Researcher: The target is tRNA-specific adenosine deaminase from the Terrabacteria group.

Target sequence: MNNNDDFYYMNEALKEAYKAYRADEVPVGCVIVHNGKIIARAHNKRQKKHDVFGHAEIVAIKKATKRLHSWILDEATMYVTLEPCLMCAGSILQSRIKKLVYATCEQKFGVIESKMQIFNNQSIFNHSVEVVSGIFKLEASELLKEYFKQKRKSKIKKKK

Starting nanobody: EVQLVESGGRLVRTGGSLRLSCAASGRTSDIITMGWFRQAPGKEREVVAAIIPSIGFRWHADFVKGRFTISRDNAKNTVYLQMNSLKPEDTAVYYCAARLFYQSSADELYWGQGTQVTVSS

Modeller: All structures and binding effects here come from computational prediction, with none measured in a laboratory.

Researcher: Numbering sequentially along each chain, how does the nanobody bind with Phe57Ser in CDR2 and Phe101Ile in CDR3?

Modeller: The template, meaning the best design so far, is the starting nanobody, which has no reliable pose to show what these residues touch. The variant is predicted to bind more weakly, and its pose is uncertain too. Losing aromatic surface at either position may be the cost.

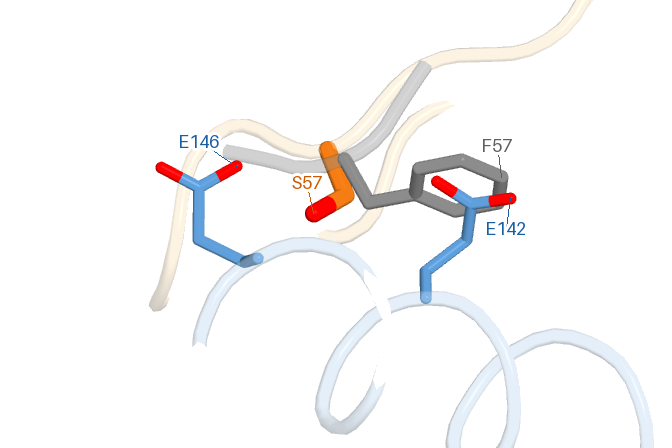
Phe57Ser near target Glu142 and Glu146, with the old binder overlaid on the new pose, the old side chain gray, the new one orange and target residues blue. Dashes in these pictures mark polar contacts in a single prediction; only those that persist from model to model count as bonds in the text.

Researcher: What's the outcome of Phe57Val alone?

Modeller: A predicted reduction, again without trustworthy contacts. Valine is hydrophobic but smaller, which suggests that position 57 needs the reach or flat face of a ring.

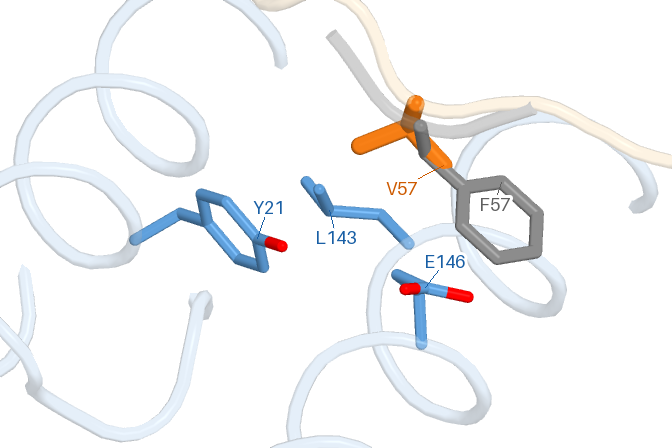
Phe57Val near target Tyr21, Leu143 and Glu146, with the old binder overlaid on the new pose.

Researcher: My colleague thinks Ile32Lys, in CDR1, binds more poorly than the template. Is that so?

Modeller: Yes, the prediction agrees. Neither side chain can be placed reliably, but if this position meets a nonpolar surface, burying lysine's charge would be costly.

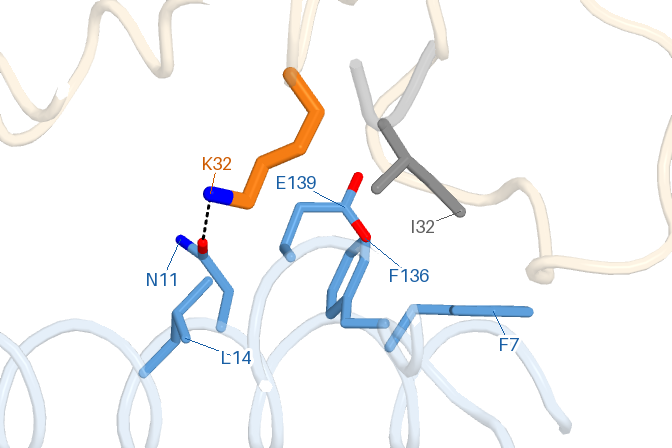
Ile32Lys with target Phe7, Asn11, Leu14, Phe136 and Glu139.

Researcher: Does Arg99Phe with Phe101Tyr gain or lose affinity?

Modeller: It loses predicted affinity, and the pose stays unresolved. CDR3 gives up a positive charge and acquires a hydroxyl, and either change could be responsible.

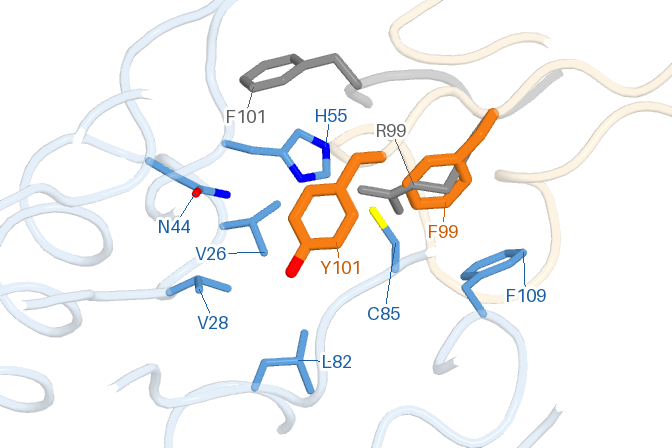
Arg99Phe and Phe101Tyr near target residues including His55, Cys85 and Phe109, with the old binder overlaid on the new pose.

Researcher: How does Thr33Arg, in CDR1, compare with the template?

Modeller: It is predicted to bind about as well, so Thr33 stays. There are no dependable contacts to explain why a long, charged side chain makes so little difference.

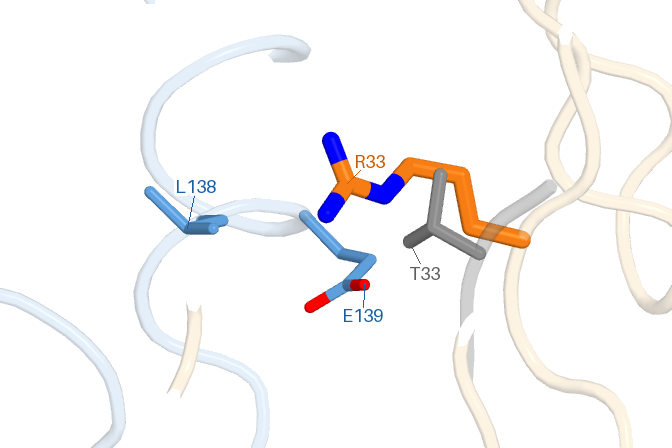
Thr33Arg with target Leu138 and Glu139.

Researcher: What comes of Ile52Arg in CDR2 with Ala106Leu in CDR3?

Modeller: A reduction in modelled binding. Both changes add bulk and one adds charge, but with the pose unsettled I can't tell which matters.

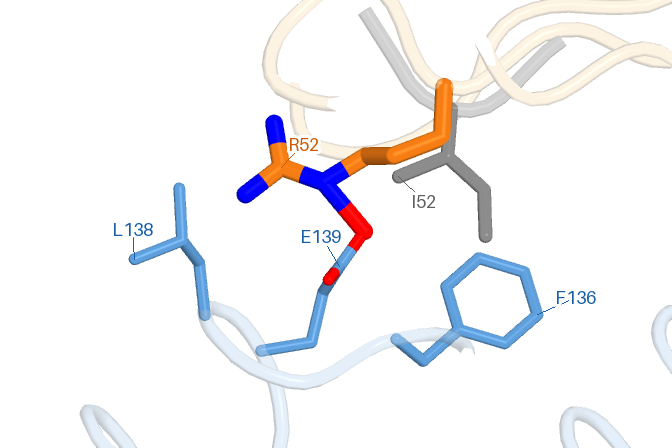
Ile52Arg near target Phe136, Leu138 and Glu139, with the old binder overlaid on the new pose.

Researcher: Is Thr33Lys with Arg99Met a poorer binder, as my colleague suspects?

Modeller: Yes, according to the prediction. The pair effectively moves a positive charge from CDR3 to CDR1, where it may be less useful, though the contacts remain unknown.

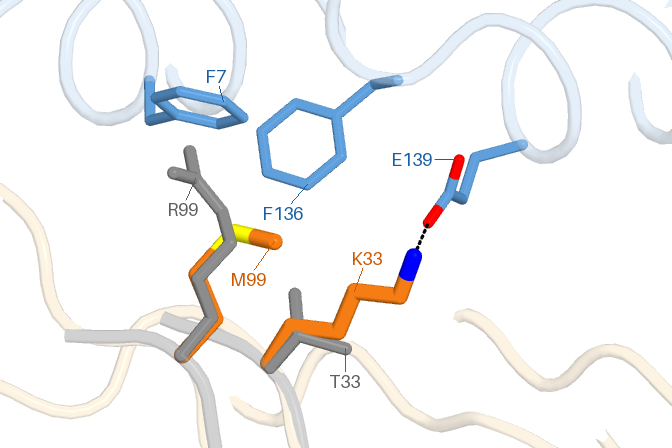
Thr33Lys and Arg99Met near target Phe7, Phe136 and Glu139, with the old binder overlaid on the new pose.

Researcher: Tell me whether Phe57Val with Tyr102Ser, in CDR3, gains or loses affinity.

Modeller: It is expected to lose affinity, and no clear pose emerges. Phe57Val is unfavorable alone, so this says little about the ring at 102.

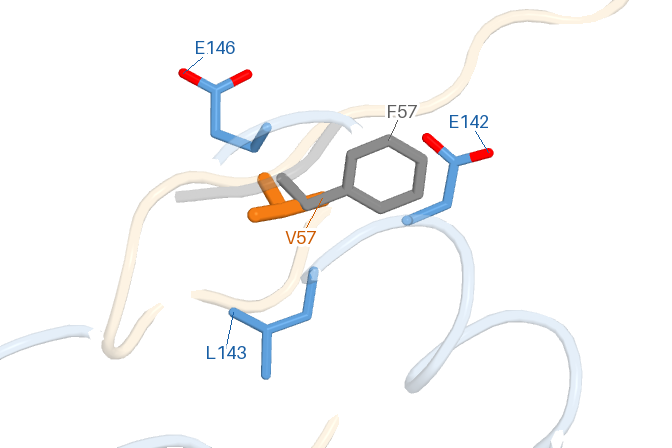
Phe57Val near target Glu142, Leu143 and Glu146, with the old binder overlaid on the new pose.

Researcher: Describe binding with Ser54Gly, in CDR2, and Arg99Ala.

Modeller: It is computed to be weaker than the template's. Glycine may loosen its loop, while alanine removes a potential salt bridge partner, but the structure is too uncertain to support either explanation.

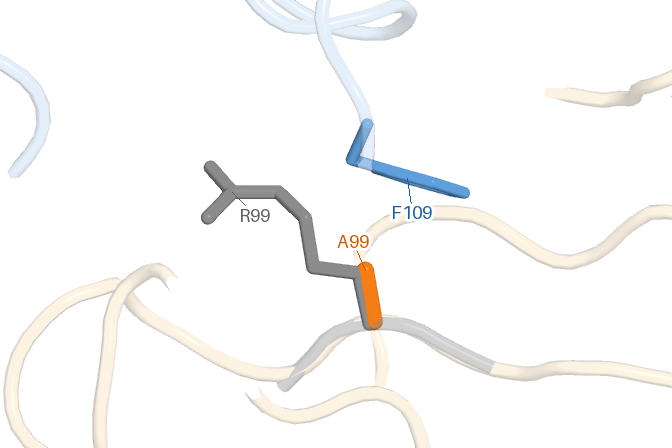
Arg99Ala near target Phe109, with the old binder overlaid on the new pose.

Researcher: What's the outcome of Thr33Leu with Ile52Tyr?

Modeller: A predicted reduction, with the binder's placement still in doubt. Losing threonine's hydroxyl or crowding the loops with larger side chains could account for it.

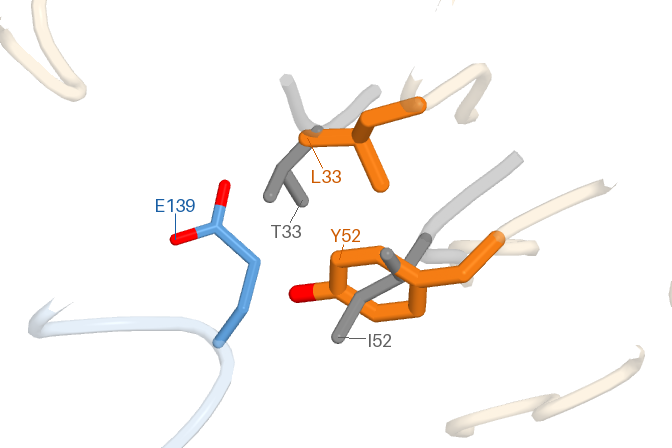
Thr33Leu and Ile52Tyr with target Glu139.

Researcher: My colleague expects poorer binding from Ile32Val with Phe57Tyr. What is your opinion?

Modeller: The prediction sides with your colleague. Both changes are conservative, one removing a carbon and the other adding a hydroxyl, and no reliable contacts explain the loss.

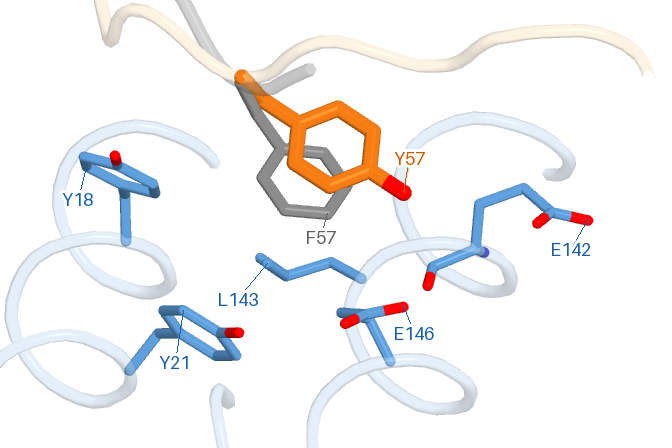
Phe57Tyr with target Tyr18, Tyr21, Glu142, Leu143 and Glu146.

Researcher: Does Ile32Phe with Ser54Asp gain or lose affinity?

Modeller: It gains predicted affinity and becomes the template, now with a well-defined pose. Binder Phe32 rests against target Asn11, Leu14, Phe136 and Glu139. Binder Asp54 forms a hydrogen bond with target Asn11 and a salt bridge with target Lys15. The ring plausibly fills a partly hydrophobic patch while the carboxylate fixes the orientation, but the credit belongs to the pair.

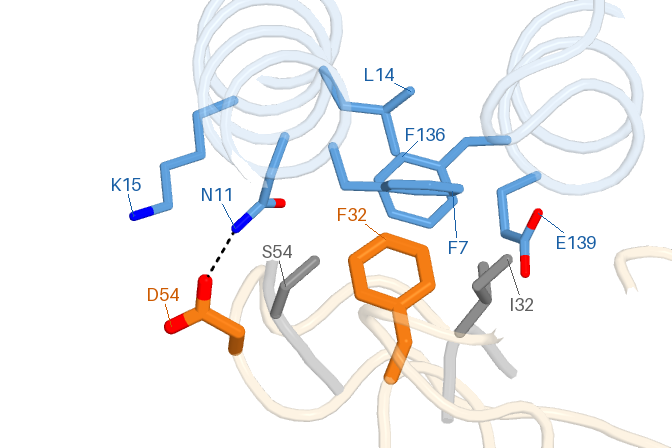
Ile32Phe and Ser54Asp with target Phe7, Asn11, Leu14, Lys15, Phe136 and Glu139.

Researcher: How does Asp54Gly with Tyr102His compare with this template?

Modeller: Asp54 holds those polar links to target Asn11 and Lys15, and Tyr102 lies against target Asn4 and Phe7. The variant is predicted to bind far more weakly, and its pose becomes uncertain. Glycine cannot replace the carboxylate, and the smaller, more polar histidine may cover the target helix less well. Either could contribute.

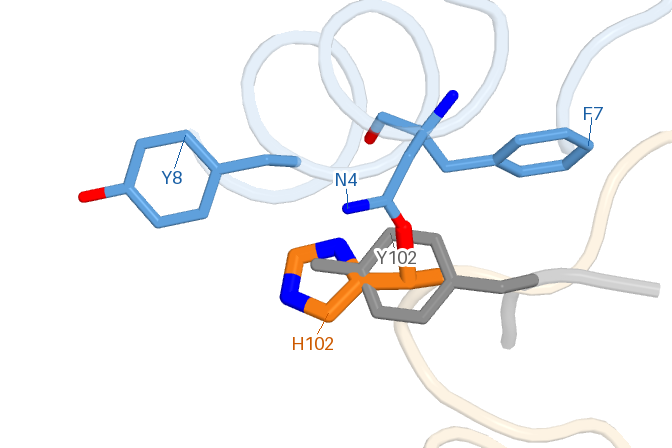
Tyr102His with target Asn4, Phe7 and Tyr8.

Researcher: What's the outcome of Phe32Ile with Ile52Arg?

Modeller: Phe32 contacts target Asn11, Leu14, Phe136 and Glu139, and binder Ile52 leans on that same glutamate. The outcome is a large predicted reduction, with no dependable pose although binder Asp54 remains. Isoleucine may underfill the ring's site, and arginine may fit poorly despite the nearby negative charge, but their effects can't be separated.

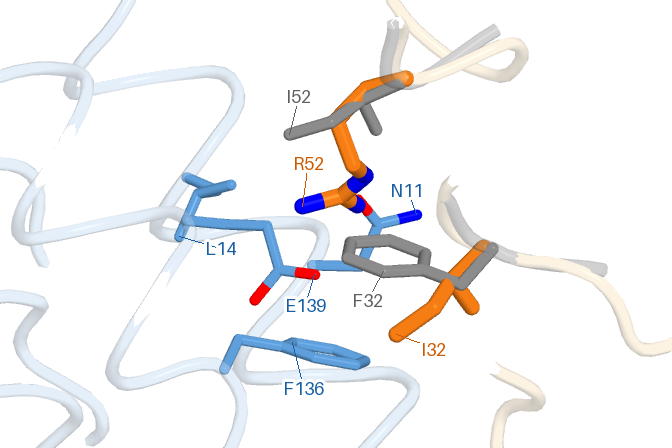
Phe32Ile and Ile52Arg near target Asn11, Leu14, Phe136 and Glu139, with the variant overlaid on the earlier design's pose.

Researcher: Does Glu108Phe, in CDR3, bind more poorly, as my colleague thinks?

Modeller: Glu108 has no consistent contact with the target. And no, the variant is predicted to bind far more strongly, so it becomes the template. Phe108 settles against target Leu138, probably burying hydrophobic surface that glutamate cannot cover well. Removing a negative charge near an acidic target helix may also help.

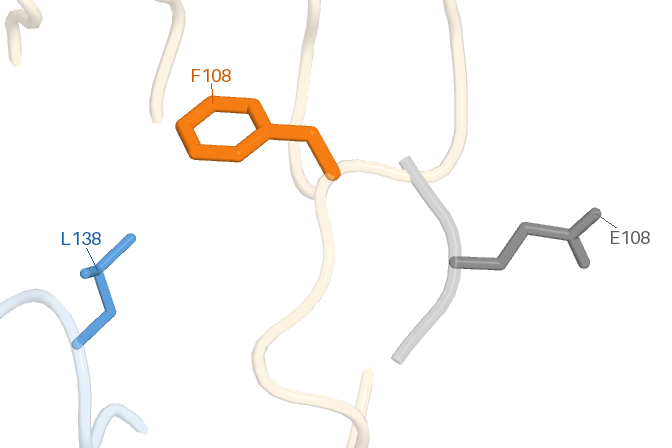
Glu108Phe near target Leu138, with the old binder overlaid on the new pose.

Researcher: Does Arg58Ser, in CDR2, gain or lose affinity?

Modeller: Arg58 has no lasting partner on the target. Predicted affinity is essentially unchanged, and the template keeps its arginine. Serine only grazes target Glu146, so this side chain seems to contribute little.

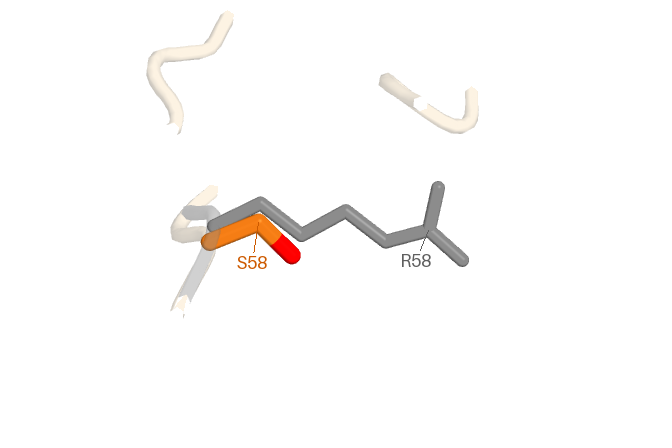
Arg58Ser, with no target residue close enough to be drawn.

Researcher: How does Phe101Leu bind compared with the template?

Modeller: Phe101 sits among target Phe7, Tyr8, Asn11 and Phe136. The variant is predicted to bind far more weakly. Leucine still reaches target Asn11 and Phe136 but loses Phe7 and Tyr8. Binder Tyr102 also parts from target Phe7, while binder Trp59 loses its hydrogen bond to target Glu142 and gains contact with target Glu139. The ring apparently both fills an aromatic cluster and steadies the wider interface.

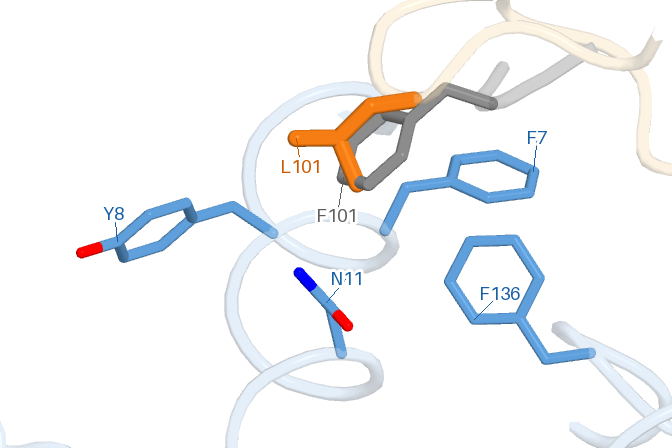
Phe101Leu with target Phe7, Tyr8, Asn11 and Phe136.

Researcher: What comes of Pro53Leu in CDR2 with Ser104Thr in CDR3?

Modeller: Pro53 makes no persistent target contact, and Ser104 only brushes target Phe7. The result is a predicted improvement, and both changes are kept. Leu53 still has no steady partner, while Thr104 lightly touches target Phe7 and Gly134. Elsewhere, binder Phe57 gains contact with target Tyr21, binder His60 gains a backbone hydrogen bond to target Lys149, and binder Ile55 leaves target Leu14. Replacing proline may let CDR2 settle differently, though neither change is tested alone.

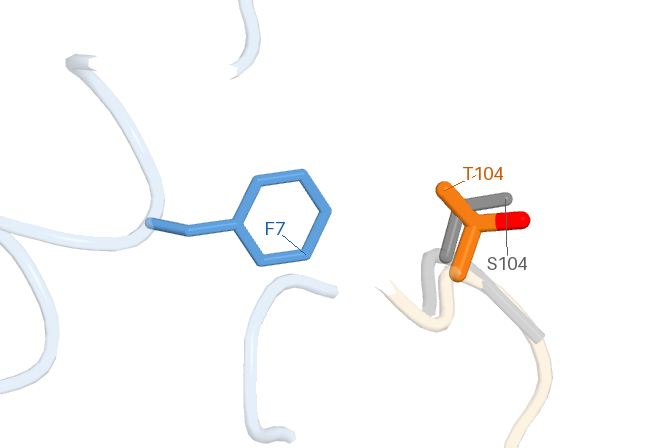
Ser104Thr with target Phe7.

Researcher: Which design ranks best overall?

Modeller: The one carrying Ile32Phe, Pro53Leu, Ser54Asp, Ser104Thr and Glu108Phe. It is predicted to bind far better than the start, with a confidently modelled interface.

Its sequence: EVQLVESGGRLVRTGGSLRLSCAASGRTSDIFTMGWFRQAPGKEREVVAAIILDIGFRWHADFVKGRFTISRDNAKNTVYLQMNSLKPEDTAVYYCAARLFYQTSADFLYWGQGTQVTVSS

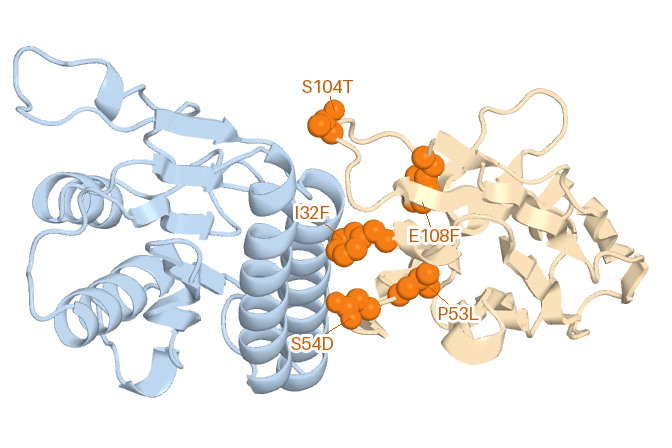
The whole final complex, with the target pale blue, the binder pale orange and side chains that differ from the start as orange spheres.

Researcher: What does this target want from a binder?

Modeller: The predictions favor aromatic side chains spread across a mostly helical surface. Binder Phe32, Phe101 and Tyr102 together cover the patch around target Phe7, Asn11 and Phe136. Binder Phe57 spans target Tyr18, Tyr21, Glu142, Leu143 and Glu146, while binder Trp59, Arg99 and Phe108 gather around target Leu138. Binder Ile52 adds packing against target Glu139, and binder Ile55 against target Lys15 and Tyr18.

They also favor matched polar partners. Binder Asp54 and framework Asp62 form salt bridges with target Lys15 and Lys149, respectively. Target Glu139 takes a salt bridge from binder Arg99 and a hydrogen bond from binder Thr33, and target Glu142 takes a hydrogen bond from binder Trp59.

The clearest things to avoid in the binder are smaller aliphatic residues at 57 or 101, lysine at 32 and glutamate at 108. On evidence from paired changes only, the predictions also disfavor replacing Asp54, Arg99 or Tyr102, or putting a larger side chain at 52.